# Shaping a minibinder against Neisseria Tai4

Tai4 from Neisseria is an immunity protein of the kind that protects bacteria from amidase toxins of the type VI secretion system. The site was a helical surface that presented aromatic side chains, a stretch of small residues and a polar rim.

Target sequence, possibly one domain of the protein: MKQMLSIFLLLAIYILPAHAQQDSLLERRKLLQNWGFSHCLYHFGEGKWLKEDVGAASGVYFQAGGHQAPAYQAIKKFINNAMINSKETDSQNNKLIFYKCLKIYNSNEYKRMIKKMDKYS

Starting 67-residue binder: KIDVPPEELSPAQRKQLLLFYRLSFGDDKDAEAALSDDDDSDDSEEEIEAKIEIGYKFWKAAQAVLQ

Predicted starting complex, target first:
């Protein structure tokens, strides 16, 4: 009984802080990831209403976020390069900015880039 | 987090809002300044105030959502 209770207490002390830290890491990654989507729409999108809305969204993800400035600069650079290299238009000559930004957001390369930013968190 | 009007911002709050502006909305010169400990930008005091004002607007909008 005493030995079993001691093992449970040690596991709880060790496991509970590790779960909390992992949840915080995953949340910080998601906030940076979403900040990048907001940046993509702000920088490449057109129209005042869109820029006002995604500018505010950028504030939400930045304010709640947990990365240092170099992370944001690296994500900005990655997205800008990916967007500049994307030449797709539809048959009506739409720029497809929302589609392109969302495609980058869902890409495996972007998700790997987000994980690399842990060193700035 | 920021509970004061723009005219009552502390130096630390102004630095944070300027950093937010430069990373989120600024051009390449702003991005370079955001990564520097020193302000190497050519911005006048009026330009810095305008950037802080834009940062404040979007920061306050976001803060209301996060409460």
């Amino acid at each position: 009984m005493k030995q079993m209770l001691s093992i449970f207490l040690l596991l709880a002390i060790y496991i509970l802080p590790a779960h909390a830290q992992q949840d915080s890491l995953l949340e910080r990654r998601k906030l940076l990831q979403n900040w990048g989507f907001s940046h993509c729409l702000y920088h490449f999108g057109e129209g005042k209403w869109l820029k006002e809305d995604v500018g505010a969204a950028s504030g939400v993800y930045f304010q709640a976020g947990g990365h240092q400035a170099p992370a944001y600069q690296a994500i900005k650079k990655f997205i800008n390069n990916a967007m500049i290299n994307s030449k797709e238009t539809d048959s009506q000559n739409n720029k497809l900015i929302f589609y392109k930004c969302l495609k980058i957001y869902n890409s495996n390369e972007y998700k790997r880039m987000i994980k690399k930013m842990d060193k700035y968190s | 987090k920021i509970d004061v009007p723009p005219e009552e911002l502390s130096p630390a709050q102004r630095k944070q809002l300027l950093l937010f502006y430069r990373l989120s909305f600024g051009d390449d010169k702003d991005a370079e300044a955001a990564l520097s400990d020193d302000d190497d930008s050519d911005d006048s005091e009026e330009e810095i105030e305008a950037k802080i004002e834009i940062g404040y607007k979007f920061w306050k909008a976001a803060q209301a959502v996060l409460q």

The binder's helix 1 lay against Tai4's Trp35, Tyr42, Phe62 and Tyr72, helix 2 against its Ala69, Pro70 and Gln73, and helix 3 along its surface from Glu52 to Ala64. A script chose the edits, making each variant from the best design so far, called the template. All structures and binding effects here are computed estimates that only experiments could confirm.

## The helix 2 contact and the helix 3 face

The first edit was Leu35Met, at a helix 2 leucine that rested on Tai4's Ala69, Pro70 and Gln73. When it was introduced, predicted binding held steady. Methionine reached the same residues, suggesting that either aliphatic chain could cover this patch. The template kept leucine.

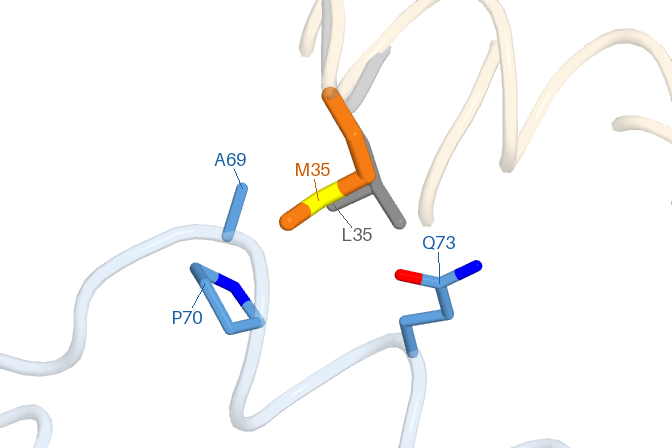
Leu35Met beside Tai4's Ala69, Pro70 and Gln73, with the old side chain gray, the new one orange and target residues blue. Each close-up shows one of several predicted models, with close polar atoms joined by dashes; the text goes by what most predictions agree on, which may be fewer bonds.

Phe58Ser replaced a helix 3 ring that lay over the target's Glu52, Gly55 and Ala56. The computed verdict was destabilizing for binding. Serine only grazed Gly55, and the binder also lost the hydrogen bond from Ser24 to Tai4's Trp35 and the salt bridge from Lys57 to Tai4's Glu52. Small target residues leave a flat surface exposed, which a ring can probably cover far better than serine.

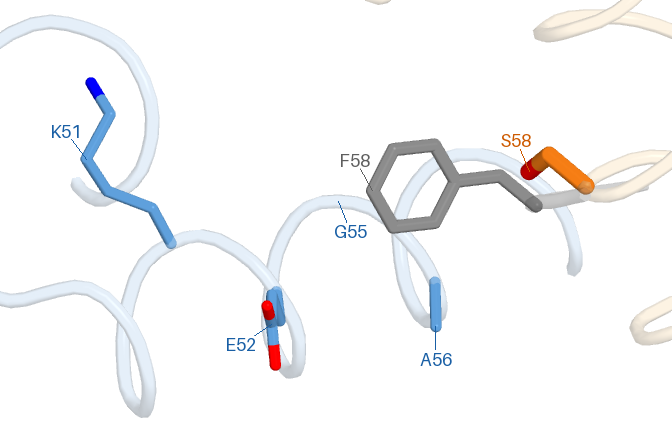
Phe58Ser with the target's Lys51, Glu52, Gly55 and Ala56.

The next variant combined Ser24Val, Lys57Arg and Trp59Tyr. Besides the serine's hydrogen bond and the lysine's salt bridge, this involved a tryptophan that sat against Tai4's Phe62 and Gln63, with a backbone hydrogen bond to the latter. Against the template, the computed outcome was flat. Valine nestled against the target's Trp35, Ser58 and Phe62, arginine kept the salt bridge, and tyrosine held Gln63 but not Phe62. Gains and losses may have cancelled, and none of the edits was kept.

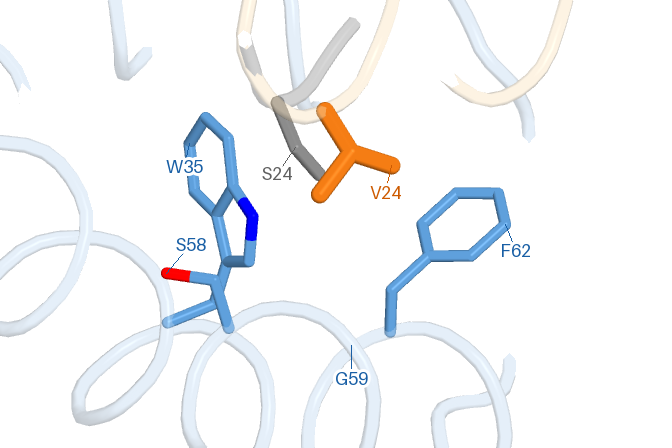
Ser24Val with the target's Trp35, Ser58, Gly59 and Phe62.

Trp59Tyr was then made alone, again removing the indole from Tai4's Phe62 and Gln63. Predicted binding declined, and no reliable bound arrangement emerged. The smaller ring probably covered this spot less well, a cost that the accompanying edits may have offset in the previous variant.

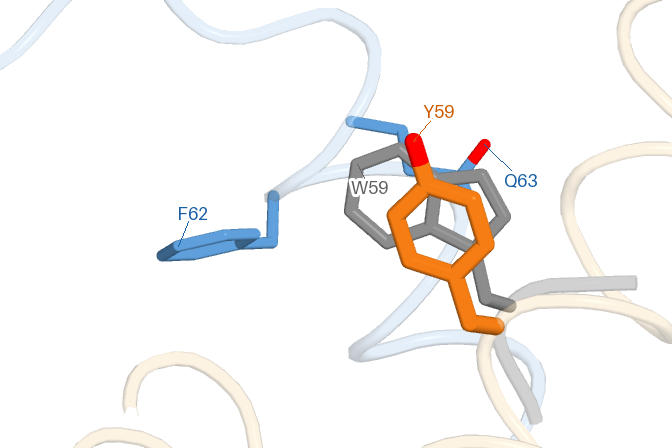
Trp59Tyr with the target's Phe62 and Gln63.

Ala61Tyr enlarged a helix 3 residue that only brushed the target's Ala56. The modelled effect on binding was neutral. Tyrosine did settle against Ala56, but extra contact at what was probably the interface's edge earned nothing, and alanine stayed.

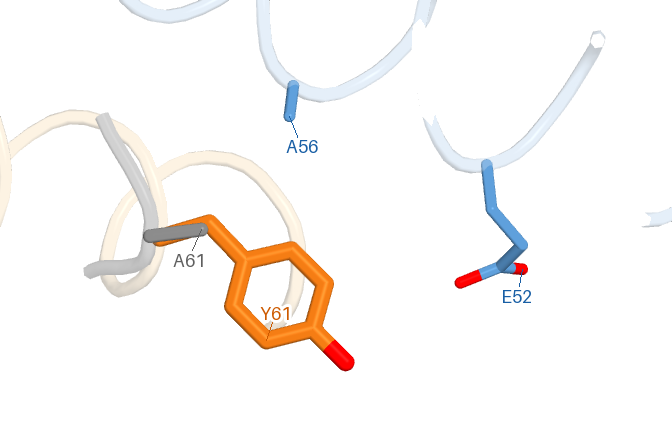
Ala61Tyr with the target's Glu52 and Ala56.

Phe58Leu returned to the ring covering Tai4's Glu52, Gly55 and Ala56. The computed outcome was negative for binding, and the complex could not be modelled with confidence. Taken with the serine variant, this suggested that the patch needed a broad, flat side chain, and that hydrophobicity alone was insufficient.

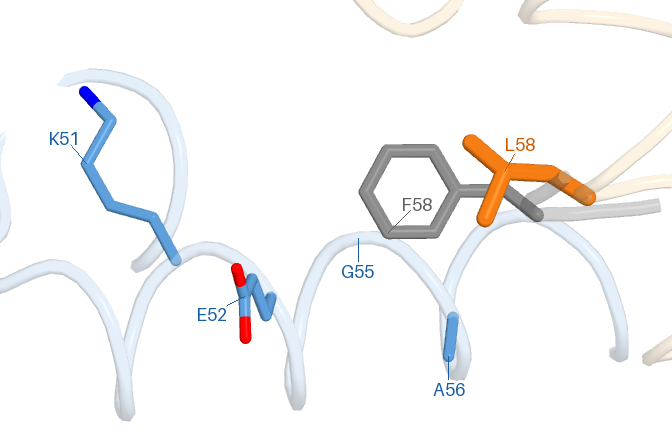
Phe58Leu with the target's Lys51, Glu52, Gly55 and Ala56.

Asp37Ser, Trp59Tyr and Leu66Pro came together. The aspartate was a loop residue with no steady target contact, the tryptophan met Tai4's Phe62 and Gln63, and the leucine lay on its Val60, Gln63 and Ala64. With these edits, predicted binding fell, and the binder's placement became uncertain. The tyrosine had already been costly alone, and proline may have disturbed the end of helix 3, but their shares could not be separated.

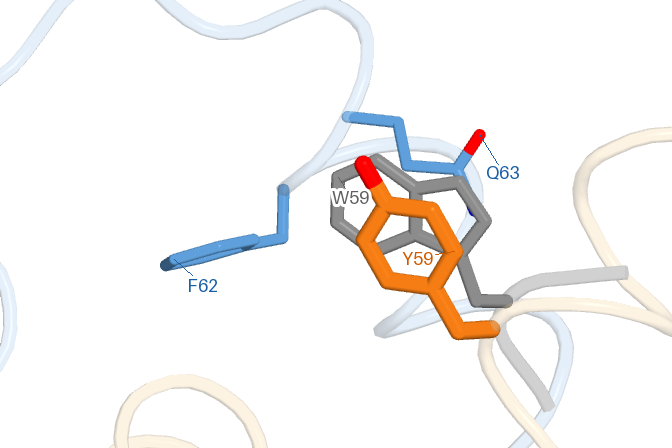
Trp59Tyr, one of this variant's edits, with the target's Phe62 and Gln63.

## The polar rim and the helix 1 face

Ala31Gly removed a helix 2 methyl group that lightly touched the target's Gln73 and Lys76. The predicted verdict was stabilizing for binding, and this variant became the template. Glycine touched those residues just as lightly, but the binder's neighboring Glu32 gained a hydrogen bond to Tai4's Gln73 and a salt bridge to its Lys77. Losing the methyl may have let helix 2 shift enough to bring the carboxylate within reach.

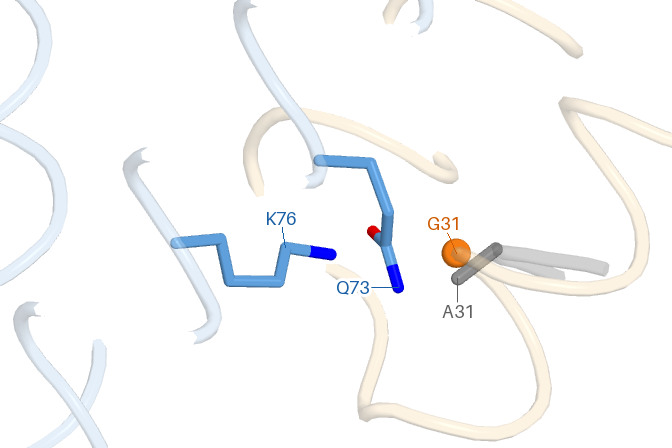
Ala31Gly with the target's Gln73 and Lys76.

Ser24Ile changed a helix 1 serine that, in this template, leaned on Tai4's Trp35 and hydrogen-bonded to both Trp35 and Ser58. Computed binding came out level with the template. Isoleucine fitted against the target's Trp35, Ser58, Phe62 and Tyr72, while the binder's Phe20 slipped off Tai4's Gly59 and its Leu23 off Phe62. New packing apparently just paid for what was lost, and serine was retained.

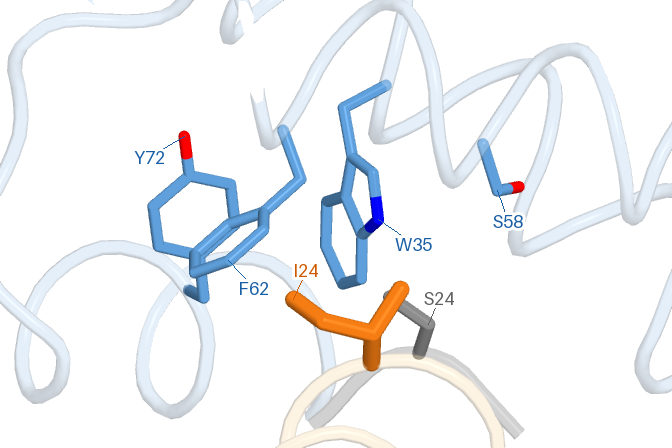
Ser24Ile with the target's Trp35, Ser58, Phe62 and Tyr72.

Phe25Leu replaced the adjacent ring, which contacted Tai4's Tyr42, Gly55 and Ser58. When it was introduced, predicted binding dropped sharply, leaving no trustworthy model of the complex. In this template, with serine next door, the ring may have supplied nonpolar contact that helix 1 could not spare.

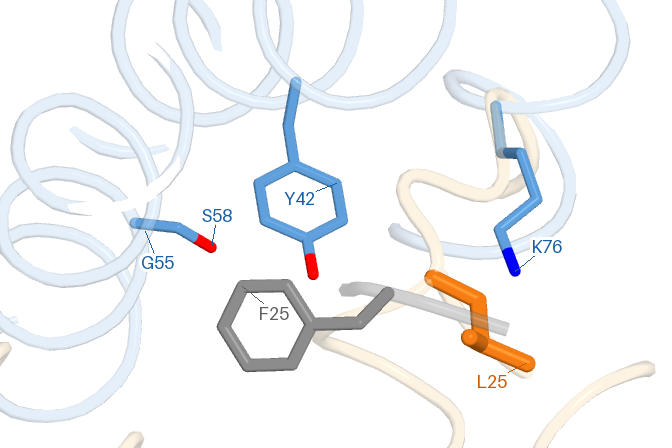
Phe25Leu laid onto the template's pose, with the target's Tyr42, Gly55, Ser58 and Lys76.

Leu23Phe altered a helix 1 residue that sat among the target's Phe62, Ala69, Tyr72 and Gln73 and made a backbone hydrogen bond to its Lys76. The modelled effect was destabilizing. Phenylalanine kept that bond and most of the packing, but exchanged Phe62 for Tai4's Trp35. The rigid ring may have fitted the hollow less comfortably, although the contacts alone did not explain the loss.

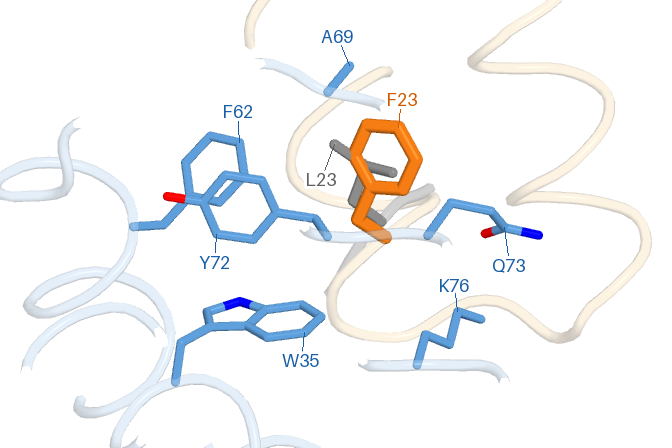
Leu23Phe with the target's Trp35, Phe62, Ala69, Tyr72, Gln73 and Lys76.

Gly26Gln added a side chain in the loop after helix 1, where the backbone hydrogen-bonded to Tai4's Lys76. The computed outcome was negative for binding. That bond survived, but the binder's Ser24 and Phe25 let go of the target's Ser58, and Glu32 lost its hydrogen bond to the target's Gln73. Glycine probably allowed a turn that positioned both flanking helices.

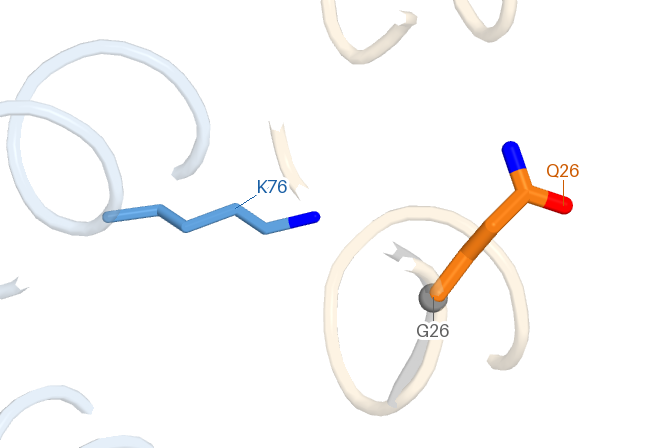
Gly26Gln with the target's Lys76.

Ser24Gly removed the hydroxyl that bonded to Tai4's Trp35 and Ser58. With this edit, predicted binding was essentially unchanged, and the template stood. Glycine merely skimmed the target's Trp35, His39 and Tyr42, and the binder's Gly26 and Glu32 lost hydrogen bonds to the rim. The contacts did not account for such tolerance, but the serine's own bonds appeared dispensable.

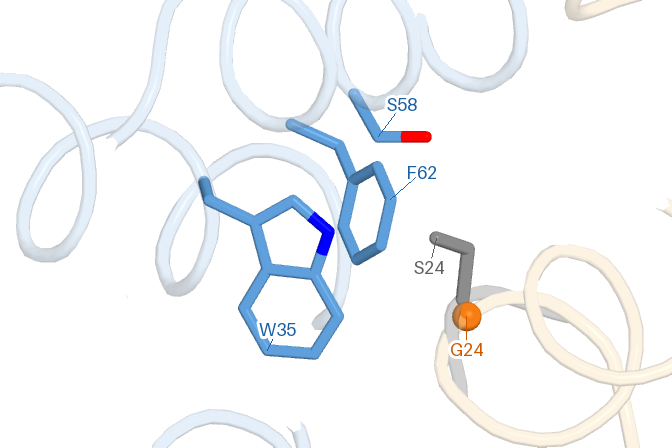
Ser24Gly with the target's Trp35, Ser58 and Phe62.

## Across the aromatic patch and its neighbors

Phe25Tyr, Glu32Ser and Ala62Leu were made together. The phenylalanine had contacted Tai4's Tyr42, Gly55 and Ser58, the glutamate its Gln73 and Lys77, and the alanine its Gly59 and Val60. The predicted verdict was strongly destabilizing, with no dependable docking arrangement. A buried hydroxyl, a lost salt bridge or crowding against Gly59 could each have contributed, and no edit could be singled out.

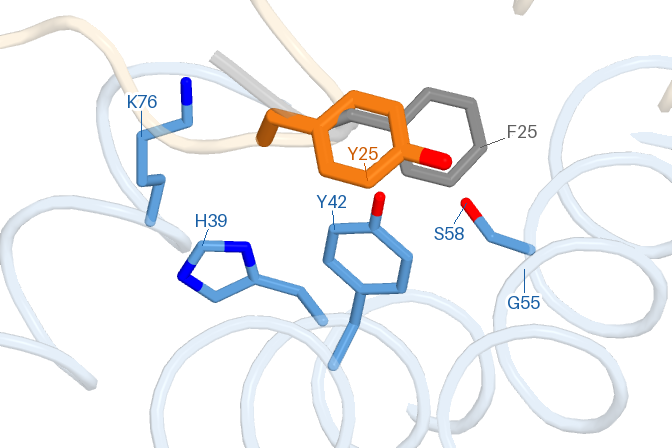
Phe25Tyr laid onto the template's pose, with the target's His39, Tyr42, Gly55, Ser58 and Lys76.

Another variant joined Glu8Asp, Ser24Ile and Ala62Gly. The glutamate had no lasting target contact, the serine bonded to Tai4's Trp35 and Ser58, and the alanine rested on its Gly59 and Val60. The computed outcome was positive for binding, and all three edits entered the template.

Aspartate stayed clear of the target, isoleucine lay against Tai4's Trp35, Phe62 and Tyr72, and glycine made only light contacts. The binder's Ala61 now pressed on the target's Ala56, and its Asp28 gained a backbone hydrogen bond to the target's Gln73. Helix 3 may have settled closer, but since Ser24Ile alone had been neutral and the others were never isolated, the credit belonged to the combination.

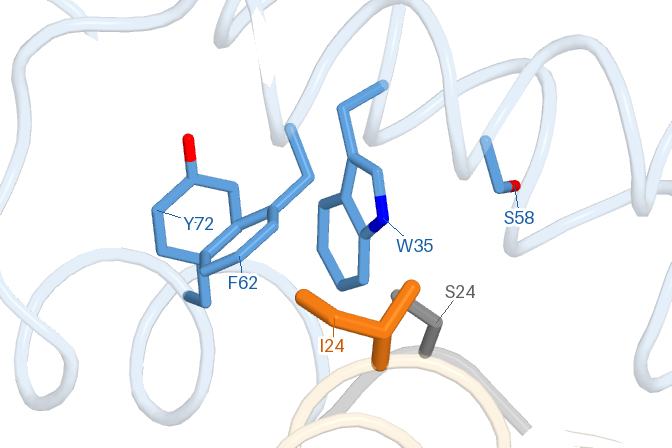
Ser24Ile, one of this variant's edits, with the target's Trp35, Ser58, Phe62 and Tyr72.

Asp27Phe, Glu32Met and Phe58Leu followed. The loop aspartate had grazed Tai4's His43 and Lys76, the glutamate engaged its Gln73 and Lys77, and the phenylalanine now covered its Tyr42 as well as Glu52, Gly55 and Ala56. When these were introduced, predicted binding declined steeply, and no convincing complex formed. Phe58Leu had already been harmful alone, and removing acidic groups beside the target's lysines plausibly added to the cost.

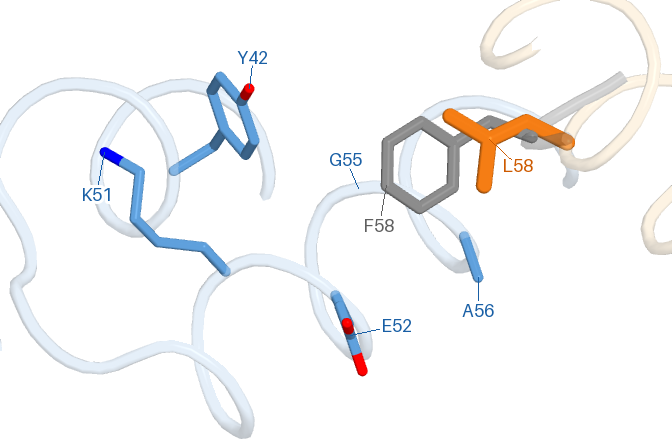
Phe58Leu, one of this variant's edits, with the target's Tyr42, Lys51, Glu52, Gly55 and Ala56.

Phe25Leu was tried again in the newer template, where the ring still met Tai4's Tyr42, Gly55 and Ser58. This time the modelled effect was stabilizing, and the edit was kept. Leucine held only Tyr42, while the binder's Ile24 took up the contact with the target's Ser58. Isoleucine may have anchored helix 1 enough to make the ring unnecessary, although Asp8 and Gly62 also distinguished this template from the earlier one.

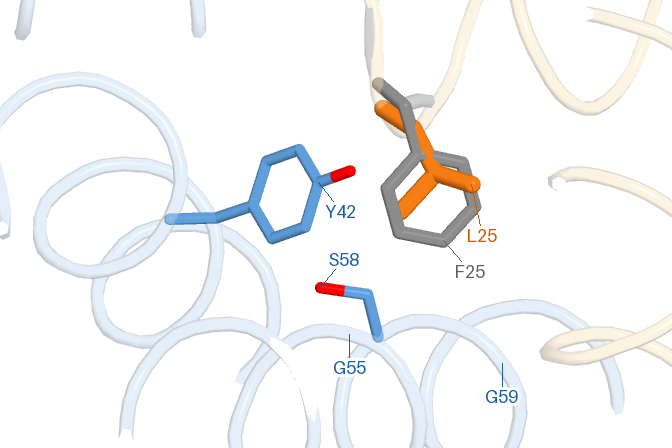
Phe25Leu with the target's Tyr42, Gly55, Ser58 and Gly59.

## The assembled interface

That variant was the best overall, carrying Glu8Asp, Ser24Ile, Phe25Leu, Ala31Gly and Ala62Gly. Its interface was modelled with confidence, and its predicted binding was far better than the starting design's.

Final binder: KIDVPPEDLSPAQRKQLLLFYRLILGDDKDGEAALSDDDDSDDSEEEIEAKIEIGYKFWKAGQAVLQ

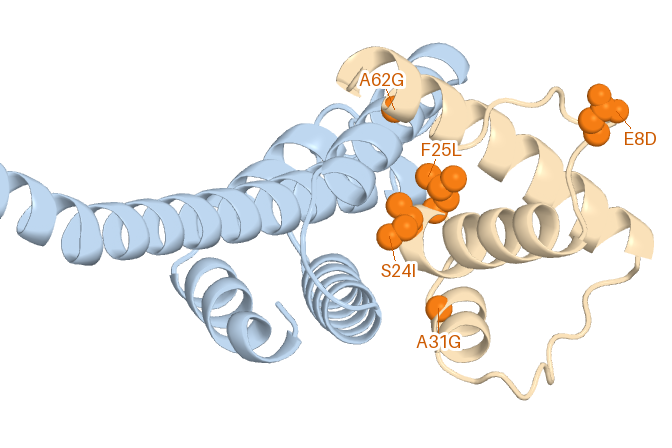
The final complex, with Tai4 pale blue, the binder pale orange and side chains that differ from the start as orange spheres.

## What Tai4 wants from a binder

On helix 3, the predictions favored broad aromatics: Phe58 over the target's Gly55 and Ala56, and Trp59 against its Phe62 and Gln63. Beside them, binder position 62 was small in every well-ranked design, Lys57 paired with Tai4's Glu52, and Val65 and Leu66 covered its Val60.

On helix 1, they favored aliphatic side chains against the target's aromatics, with Leu23 on Tai4's Tyr72, Ile24 among its Trp35, Phe62 and Tyr72, and Leu25 on its Tyr42. Position 24 was tolerant, but leucine at 25 helped only once Ile24, Gly62 and Asp8 were present.

At the rim, they favored glycine at binder positions 26 and 31, with the loop backbone bonding to Tai4's Lys76 and Glu32 reaching its Gln73 and Lys77. Leucine or methionine served at binder position 35.

The predictions argued against shrinking the binder's rings at 58 or 59, putting phenylalanine at 23 or glutamine at 26, and assuming that an edit would behave the same way in a different template.